Our target is a DinB-like domain-containing protein. The site we are considering is a stretch of helical surface, rich in histidines and bordered by loops that carry aromatic side chains and prolines.

Here is the target sequence: MERAQLVKHLMGGEAFMPIDKVLKEVSFDKIGERLHGLPYSFYEVFYHITYTQKDILDYITLDDYKTPKWPEGYWDKKRSPKTKEEWEELKSNFFKERQDLAAYILNENNDLNKPVKNSEDHTLLRELLLVVEHNAYHTGQLILLLRLLGDH

And here is our starting design, a 90-residue minibinder: GITEEDLEEALVLMEELAELHDHLKNEKGKVSKHDLRIGMADEFPGRLEEFLTLVVDEVDTSKFSNNLTADEFKEIIEAAYAKLQELANQ

Structure prediction before any mutation:
């Protein structure tokens, strides 16, 4: 019951527009545009969401966790993908990795209240809520960018 | 290269980094290295990346645990600033 509810919030769409819909609405030709005064584009924010979700998944699951290169691990060096194929691949990776995290949550052998392998005190539940919060936080930014670009 | 303006901005960022730790600290007054890496990425995009990279890399030194007090993080920040000054003199 708790695990199913956590997965629902990971997917989003409970009361707020899910990232899935936001990604369908953006025009590929606009995703690299940095609007005046902002330090990122739609693409850069989505890359950041994807990478941070993967980083937290790795932090939870890997015995030999290595910190990613900073800032390139968390923010791509380029403002947009080179090709539409790169963009589709990034989206595909996000959804696959979100599904991997959902499967980890639903596996009852993973104790929600136990510290994760790479932390002295942060529980699996705490790390999952961090992902849910971070994805929602940045989805709000994506919606703002979408409106500024004229796609929402 | 690193300019005098960059050094001045780094001093501002040192205070902002101390504030970040203060906001993120748990009941024991500590912030994990992982939370700091995520929080810094979120709070400071496009801000003096060379300096912030030094701070993040110094977090990996073996003399500190995975959970940092404010004083431990300040030591890392100050070491990063010293390195930035060295780069400015090249």
């Amino acid at each position: 019951m708790e695990r199913a509810q956590l997965v629902k919030h990971l997917m989003g769409g409970e009361a707020f527009m899910p990232i899935d819909k936001v990604l369908k609405e953006v025009s590929f030709d606009k995703i690299g545009e940095r609007l005046h005064g902002l330090p990122y584009s739609f693409y850069e924010v989505f890359y950041h969401i994807t990478y941070t979700q993967k980083d937290i998944l790795d932090y939870i699951t890997l015995d030999d966790y290595k910190t990613p290169k900073w800032p390139e691990g968390y923010w791509d060096k380029k403002r947009s993908p080179k090709t539409k194929e790169e963009w589709e691949e990034l989206k595909s990776n996000f959804f696959k990795e979100r599904q991997d995290l959902a499967a980890y949550i639903l596996n009852e052998n993973n104790d929600l209240n136990k510290p994760v392998k790479n932390s002295e005190d942060h529980t699996l539940l705490r790390e999952l809520l961090l992902v849910v919060e971070h994805n929602a936080y940045h989805t709000g930014q994506l919606i703002l960018l979408l409106r500024l670009l004229g796609d929402h | 290269g690193i300019t005098e303006e960059d050094l001045e901005e780094a001093l501002v960022l040192m205070e902002e980094l101390a504030e970040l730790h203060d906001h993120l600290k748990n009941e024991k007054g500590k912030v994990s290295k992982h939370d700091l890496r995520i929080g810094m990425a979120d709070e400071f995009p496009g801000r003096l990346e060379e300096f912030l990279t030094l701070v993040v890399d110094e977090v990996d030194t073996s003399k500190f645990s995975n959970n940092l007090t404010a004083d431990e993080f300040k030591e890392i920040i100050e070491a990063a600033y010293a390195k930035l000054q060295e780069l400015a003199n090249q």

Every structure we discuss, and every verdict on whether binding strengthens, weakens or holds, is computed rather than measured.

The binder lays its second helix across the site, where its Asp42 hydrogen-bonds to target His48, His134 and His138, while its third helix rests against target Trp70. Each mutant carries changes to the binder and is compared with the parent, meaning the best design so far.

We begin with p.Asp35Tyr/p.Glu49Leu, which is computed to be strongly unfavorable. In the parent, Asp35 in helix 2 forms a salt bridge with target Arg126, though close to the like-charged Glu127, and loop residue Glu49 leans on target Pro71. Tyrosine cannot keep that salt bridge, a plausible cost, but the mutant has no reliable pose to inspect.

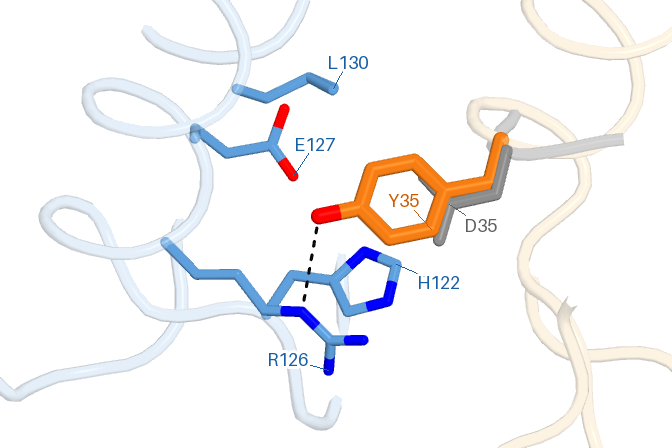
Here is p.Asp35Tyr, old side chain gray and new orange, with target His122, Arg126, Glu127 and Leu130 in blue. Throughout, dashed lines are the polar contacts of just the one model drawn; the discussion ignores those that don't recur across predictions.

Next, p.His34Arg/p.Thr53Asp underperforms in silico. Binder His34, in helix 2, hydrogen-bonds to target Asp55 and nestles against Ile56, Tyr59 and Tyr65. Arginine gains salt bridges to target Asp55 and Glu127, but approaches the positive Arg126 and gives up Ile56 and Tyr65. Binder Ile38 also loses target Ile56, while Asp53 in helix 3 settles against target Trp70. Lost packing and repulsion may outweigh the new charge pairs.

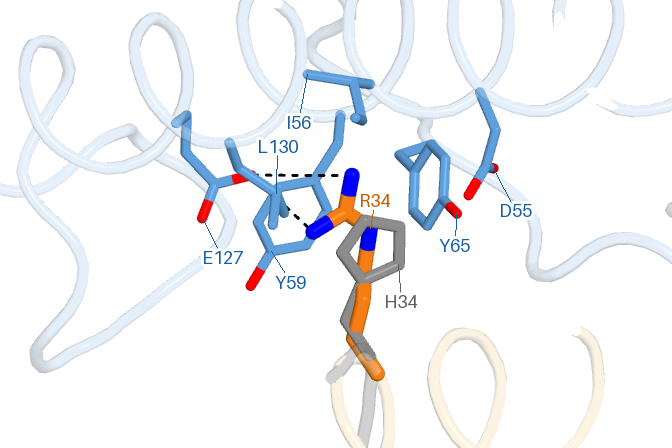
We see p.His34Arg among target Asp55, Ile56, Tyr59, Tyr65 and Glu127.

The mutant p.His34Ser/p.Arg37Tyr is predicted to be severely damaging. Binder Arg37, also in helix 2, lies along target Thr67 and hydrogen-bonds to the backbone of Pro68, while its own backbone bonds to target Trp70. Tyrosine may fit that arrangement poorly, and serine is probably too small to replace histidine's packing. No trustworthy complex emerges.

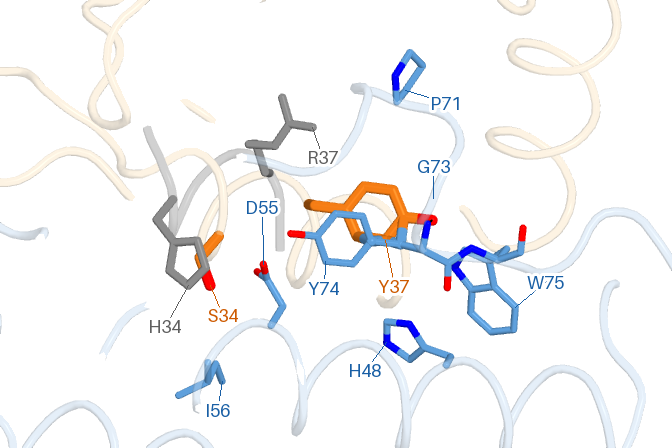
Both p.His34Ser and p.Arg37Tyr appear with target His48, Asp55, Ile56, Tyr74 and Trp75.

With p.Arg37Ile/p.Glu49Tyr, the computed result is highly unfavorable. Isoleucine's side chain cannot donate arginine's hydrogen bond to target Pro68, and tyrosine brings a bulky ring to the position beside target Pro71. Either could matter, and the binder's placement is uncertain.

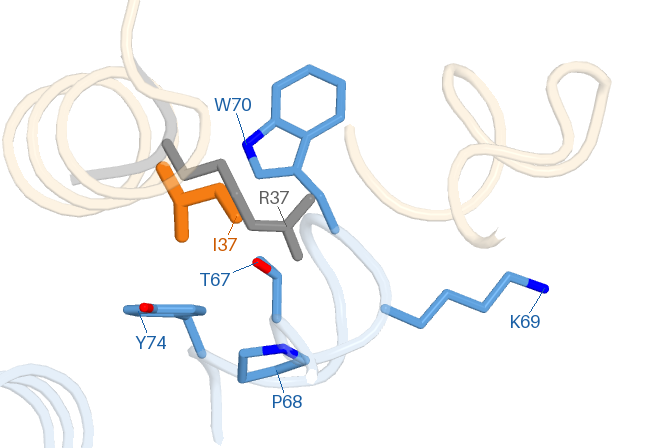
This view shows p.Arg37Ile with target Thr67, Pro68, Lys69, Trp70 and Tyr74.

Now take p.Leu17Ile/p.Met40Leu, which is predicted to be damaging. Binder position 17, in helix 1, has no lasting target contact, and position 40, in helix 2, only grazes target Trp70 before and after. The contacts do not explain this loss.

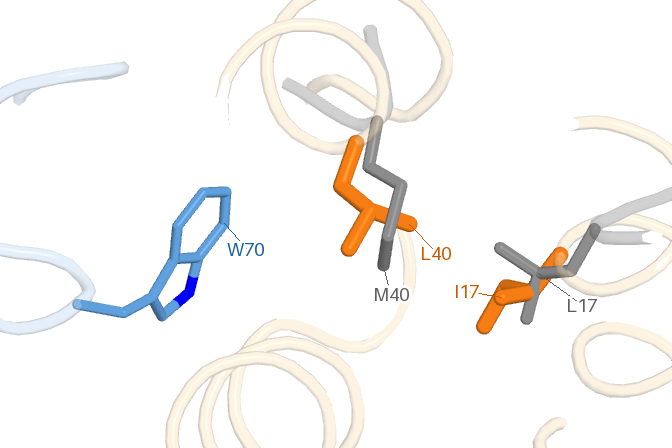
Target Trp70 is drawn with p.Leu17Ile and p.Met40Leu.

The pair p.His34Lys/p.Pro45Tyr underperforms badly in silico. Binder Pro45 sits in a loop, tucked against target Pro39, Tyr40 and Trp75. Tyrosine there adds bulk and releases a backbone constraint, while lysine at 34 replaces a flat ring with a flexible chain. Both could spoil the fit, though we have no dependable pose to check.

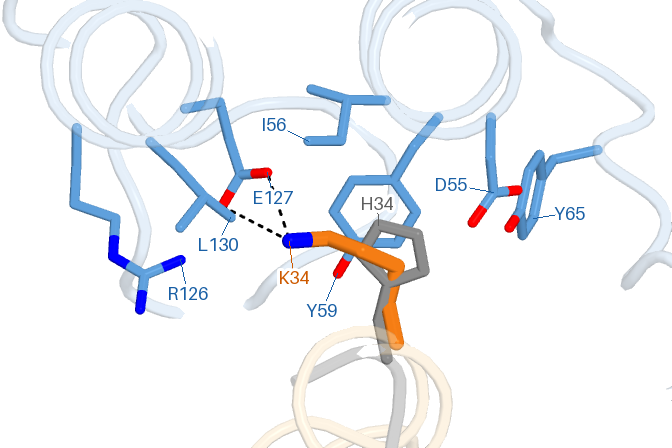
Around p.His34Lys are target Asp55, Ile56, Tyr59, Tyr65, Arg126 and Glu127.

For p.Arg37Trp/p.Ile38Ser, the prediction is very unfavorable. The parent's Ile38 makes hydrophobic contact with target Thr52 and Ile56, which a small, polar serine would probably leave uncovered. Tryptophan may also forfeit arginine's bond to target Pro68. How this mutant would sit is unresolved.

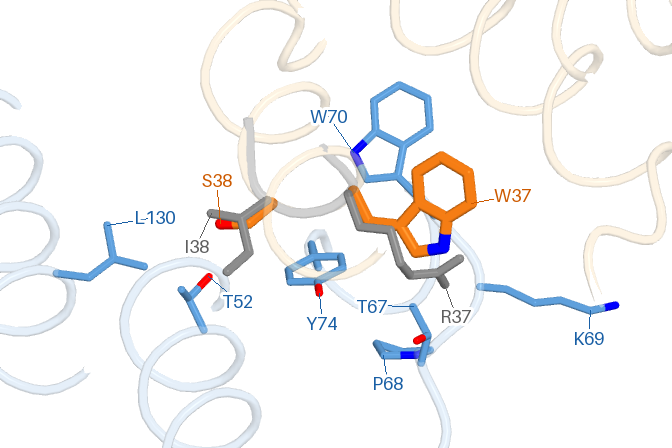
Here p.Arg37Trp and p.Ile38Ser are shown with target Thr52, Thr67, Pro68 and Trp70.

Then comes p.Ser32Gln/p.Glu49Arg, predicted to be highly damaging. Binder Ser32, in a loop, merely brushes target His122, and the other change reverses a charge beside target Pro71. These modest contacts hardly account for so large a drop, and the mutant yields no convincing pose.

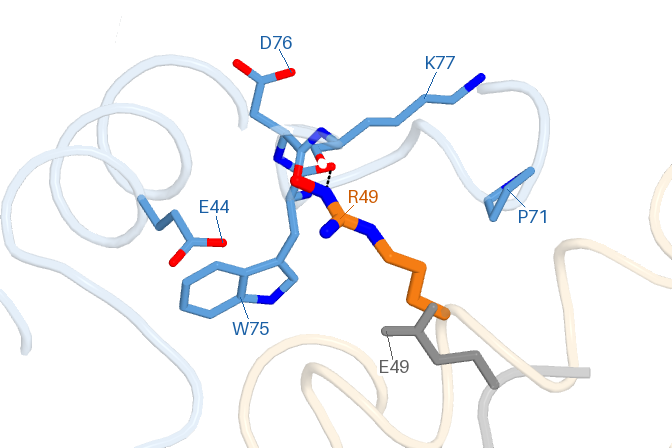
We see p.Glu49Arg with target Glu44, Pro71, Trp75, Asp76 and Lys77.

The mutant p.Glu50Pro/p.Ile77Gln outperforms the parent in silico. Neither binder position holds a steady target contact, before or after. Position 50 lies at the start of helix 3, where proline is often comfortable and might steady the preceding loop, but we cannot separate its effect from that of Gln77 in helix 4. Both changes go into the new parent.

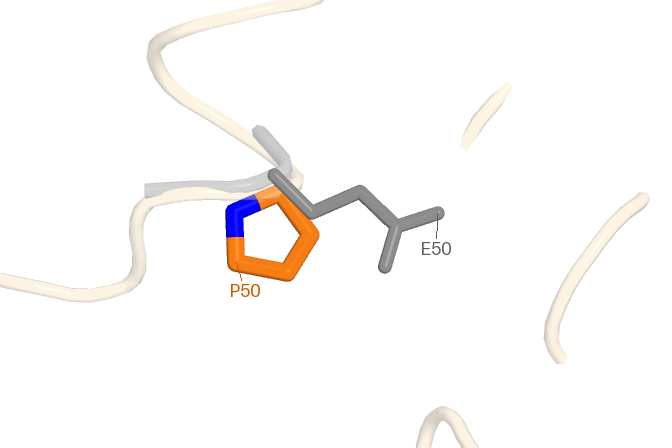
This is p.Glu50Pro, with no target residue near enough to draw.

On that background, p.His34Phe/p.Arg37Tyr is computed to be strongly unfavorable. Phenylalanine keeps a ring but cannot hydrogen-bond to target Asp55, and tyrosine again replaces the arginine that reaches target Pro68. Aromatic bulk may be a poor substitute for these polar interactions, though the new contacts are too uncertain to describe.

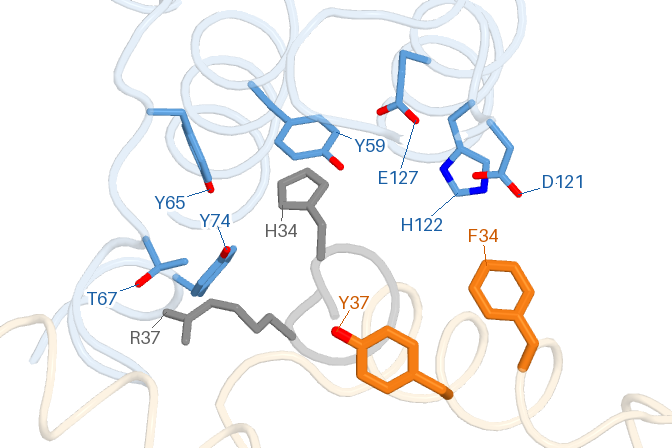
Laid onto the parent's pose, p.His34Phe/p.Arg37Tyr appears with target Tyr59, Tyr65, Thr67 and Tyr74.

Next is p.Met40Leu/p.Asp60Asn, predicted to be tolerated, with essentially no difference. Light touches become packing contacts, Leu40 with target Trp70 and Asn60, in helix 3, with target Thr67. Meanwhile binder Arg37 loses its bond to target Pro68, and binder Glu49 leaves target Pro71. Gains and losses may cancel, and the parent stays as it is.

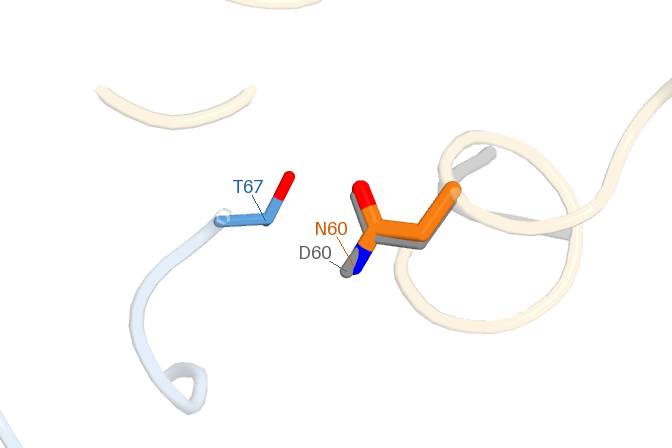
Target Thr67 is shown beside p.Asp60Asn.

The combination p.Pro45Thr/p.Asn67Arg underperforms by a wide margin in silico. Threonine keeps contact with target Trp75 and adds a hydrogen bond to it, but abandons Pro39 and Tyr40. In another binder loop, position 67 trades a hydrogen bond to target Glu120 for a salt bridge with Asp121. One reading is that new polar contacts cannot repay the loss of proline's packing and rigidity.

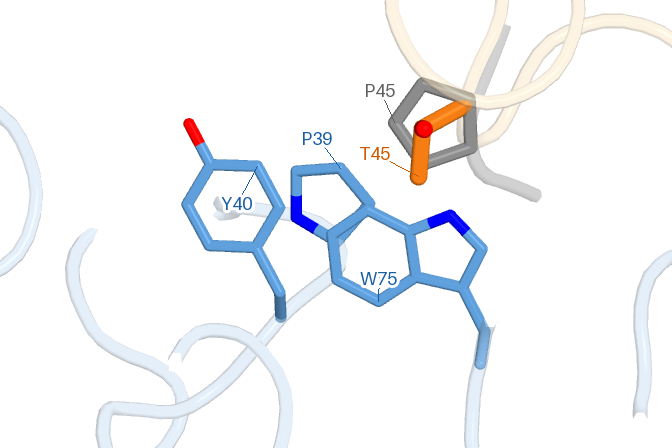
Here p.Pro45Thr is drawn with target Pro39, Tyr40 and Trp75.

Now consider p.Asp22Ser/p.Leu52Pro, which is predicted to be advantageous. Position 22, in helix 1, makes no stable target contact in either form. Pro52 lies against target Trp70, as leucine did, but binder loop residue Leu48 now engages target Trp70, Pro71 and Trp75, while binder Glu49 lets go of Pro71. Proline early in helix 3 may reshape the loop and present leucine to these rings, although neither change is tested alone. Both are carried forward.

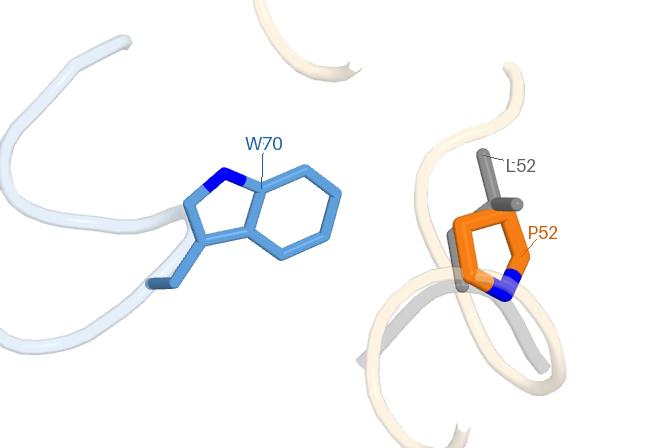
We see p.Leu52Pro next to target Trp70.

From this parent, p.Ala41Met/p.Leu48Ile is computed to be very unfavorable. Binder Ala41, in helix 2, fits against target Trp70 and Tyr74, with its backbone hydrogen-bonded to Trp75. Methionine may be too large for so close an approach, and isoleucine's branching may disturb the packing at 48. The mutant cannot be placed with confidence.

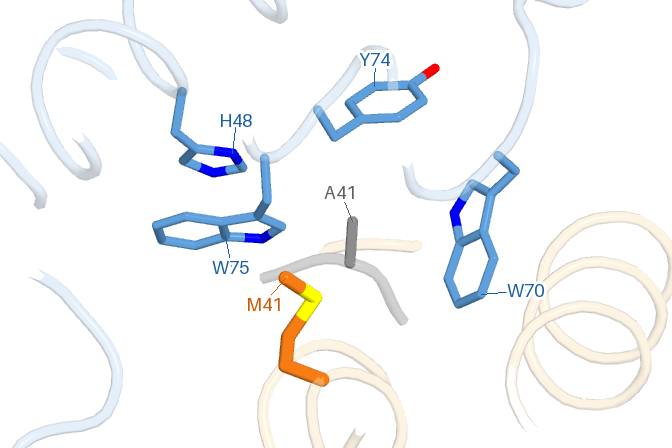
Superimposed on the parent's pose, p.Ala41Met is shown with target His48, Trp70, Tyr74 and Trp75.

With p.Arg37Gln/p.Ala41Tyr, the predicted damage is severe. Glutamine is shorter than the arginine that spans target Thr67, Pro68 and Trp70, and tyrosine is far bigger than alanine. Crowding would fit both mutants at 41, but each has a second change and neither gives a reliable pose.

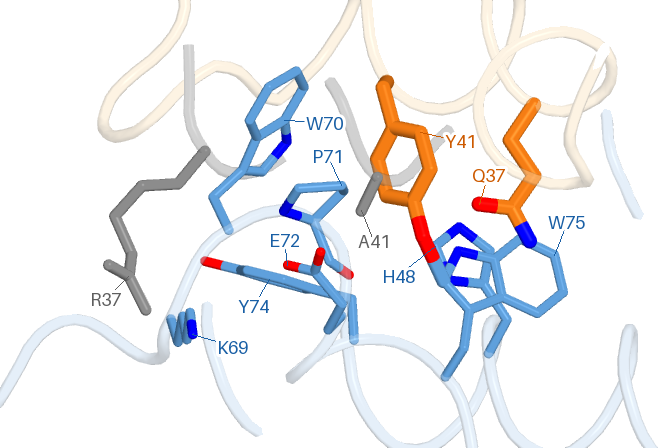
Both p.Arg37Gln and p.Ala41Tyr appear with target His48, Trp70, Pro71, Tyr74 and Trp75.

The mutant p.Asp57Asn/p.Leu87Ala is computed to be favorable. It removes a negative charge from helix 3 and shortens a hydrophobic side chain in helix 4. Neither position has a persistent target contact before or after, so the contacts leave the gain unexplained. Both changes are kept.

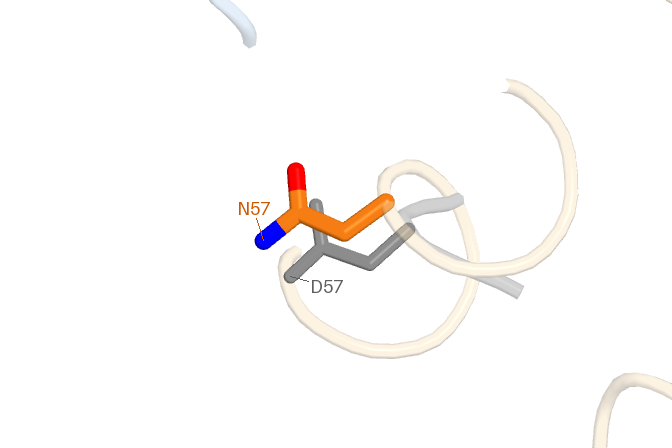
This is p.Asp57Asn, with no target residue close enough to show.

Our best design is therefore p.Asp22Ser/p.Glu50Pro/p.Leu52Pro/p.Asp57Asn/p.Ile77Gln/p.Leu87Ala, which far outperforms the start in silico and has a confidently predicted interface.

Its sequence is: GITEEDLEEALVLMEELAELHSHLKNEKGKVSKHDLRIGMADEFPGRLEPFPTLVVNEVDTSKFSNNLTADEFKEIQEAAYAKLQEAANQ

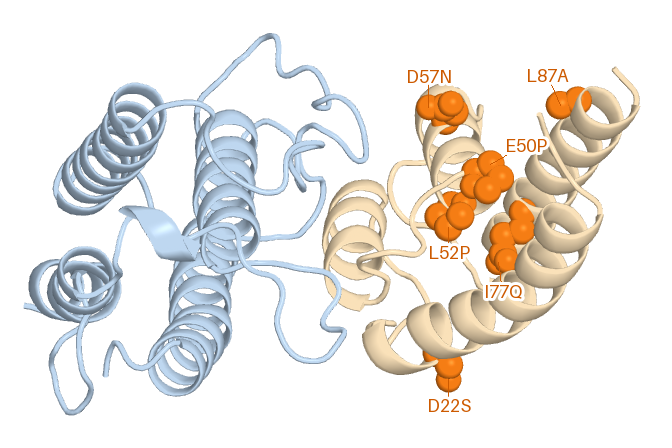
The whole final complex has the target in pale blue, the binder in pale orange, and side chains that differ from the start as orange spheres.

So what does this target want? Along binder helix 2, the predictions favor a ring that can hydrogen-bond, His34, for target Asp55, Ile56 and Tyr59; an acid, Asp35, for target Arg126; and a long hydrogen-bond donor, Arg37, for the target loop around Pro68. They also favor hydrophobic Ile38 against target Thr52 and Ile56, and small Ala41 among the target's aromatic rings. Binder Asp42 keeps its bonds to the target histidines, though no mutant tests it.

Beyond that helix, they favor nonpolar packing: binder Pro45 against target Pro39, Tyr40 and Trp75, and binder Leu48, Pro52, Thr53 and Val56 joining Met40 around target Trp70. They argue against enlarging position 41, replacing His34 or Arg37, or trading close packing for extra salt bridges. Since the changes come in pairs, these preferences are inferences. The predicted gains all come from leaving the contact residues of helix 2 intact and changing the binder around them.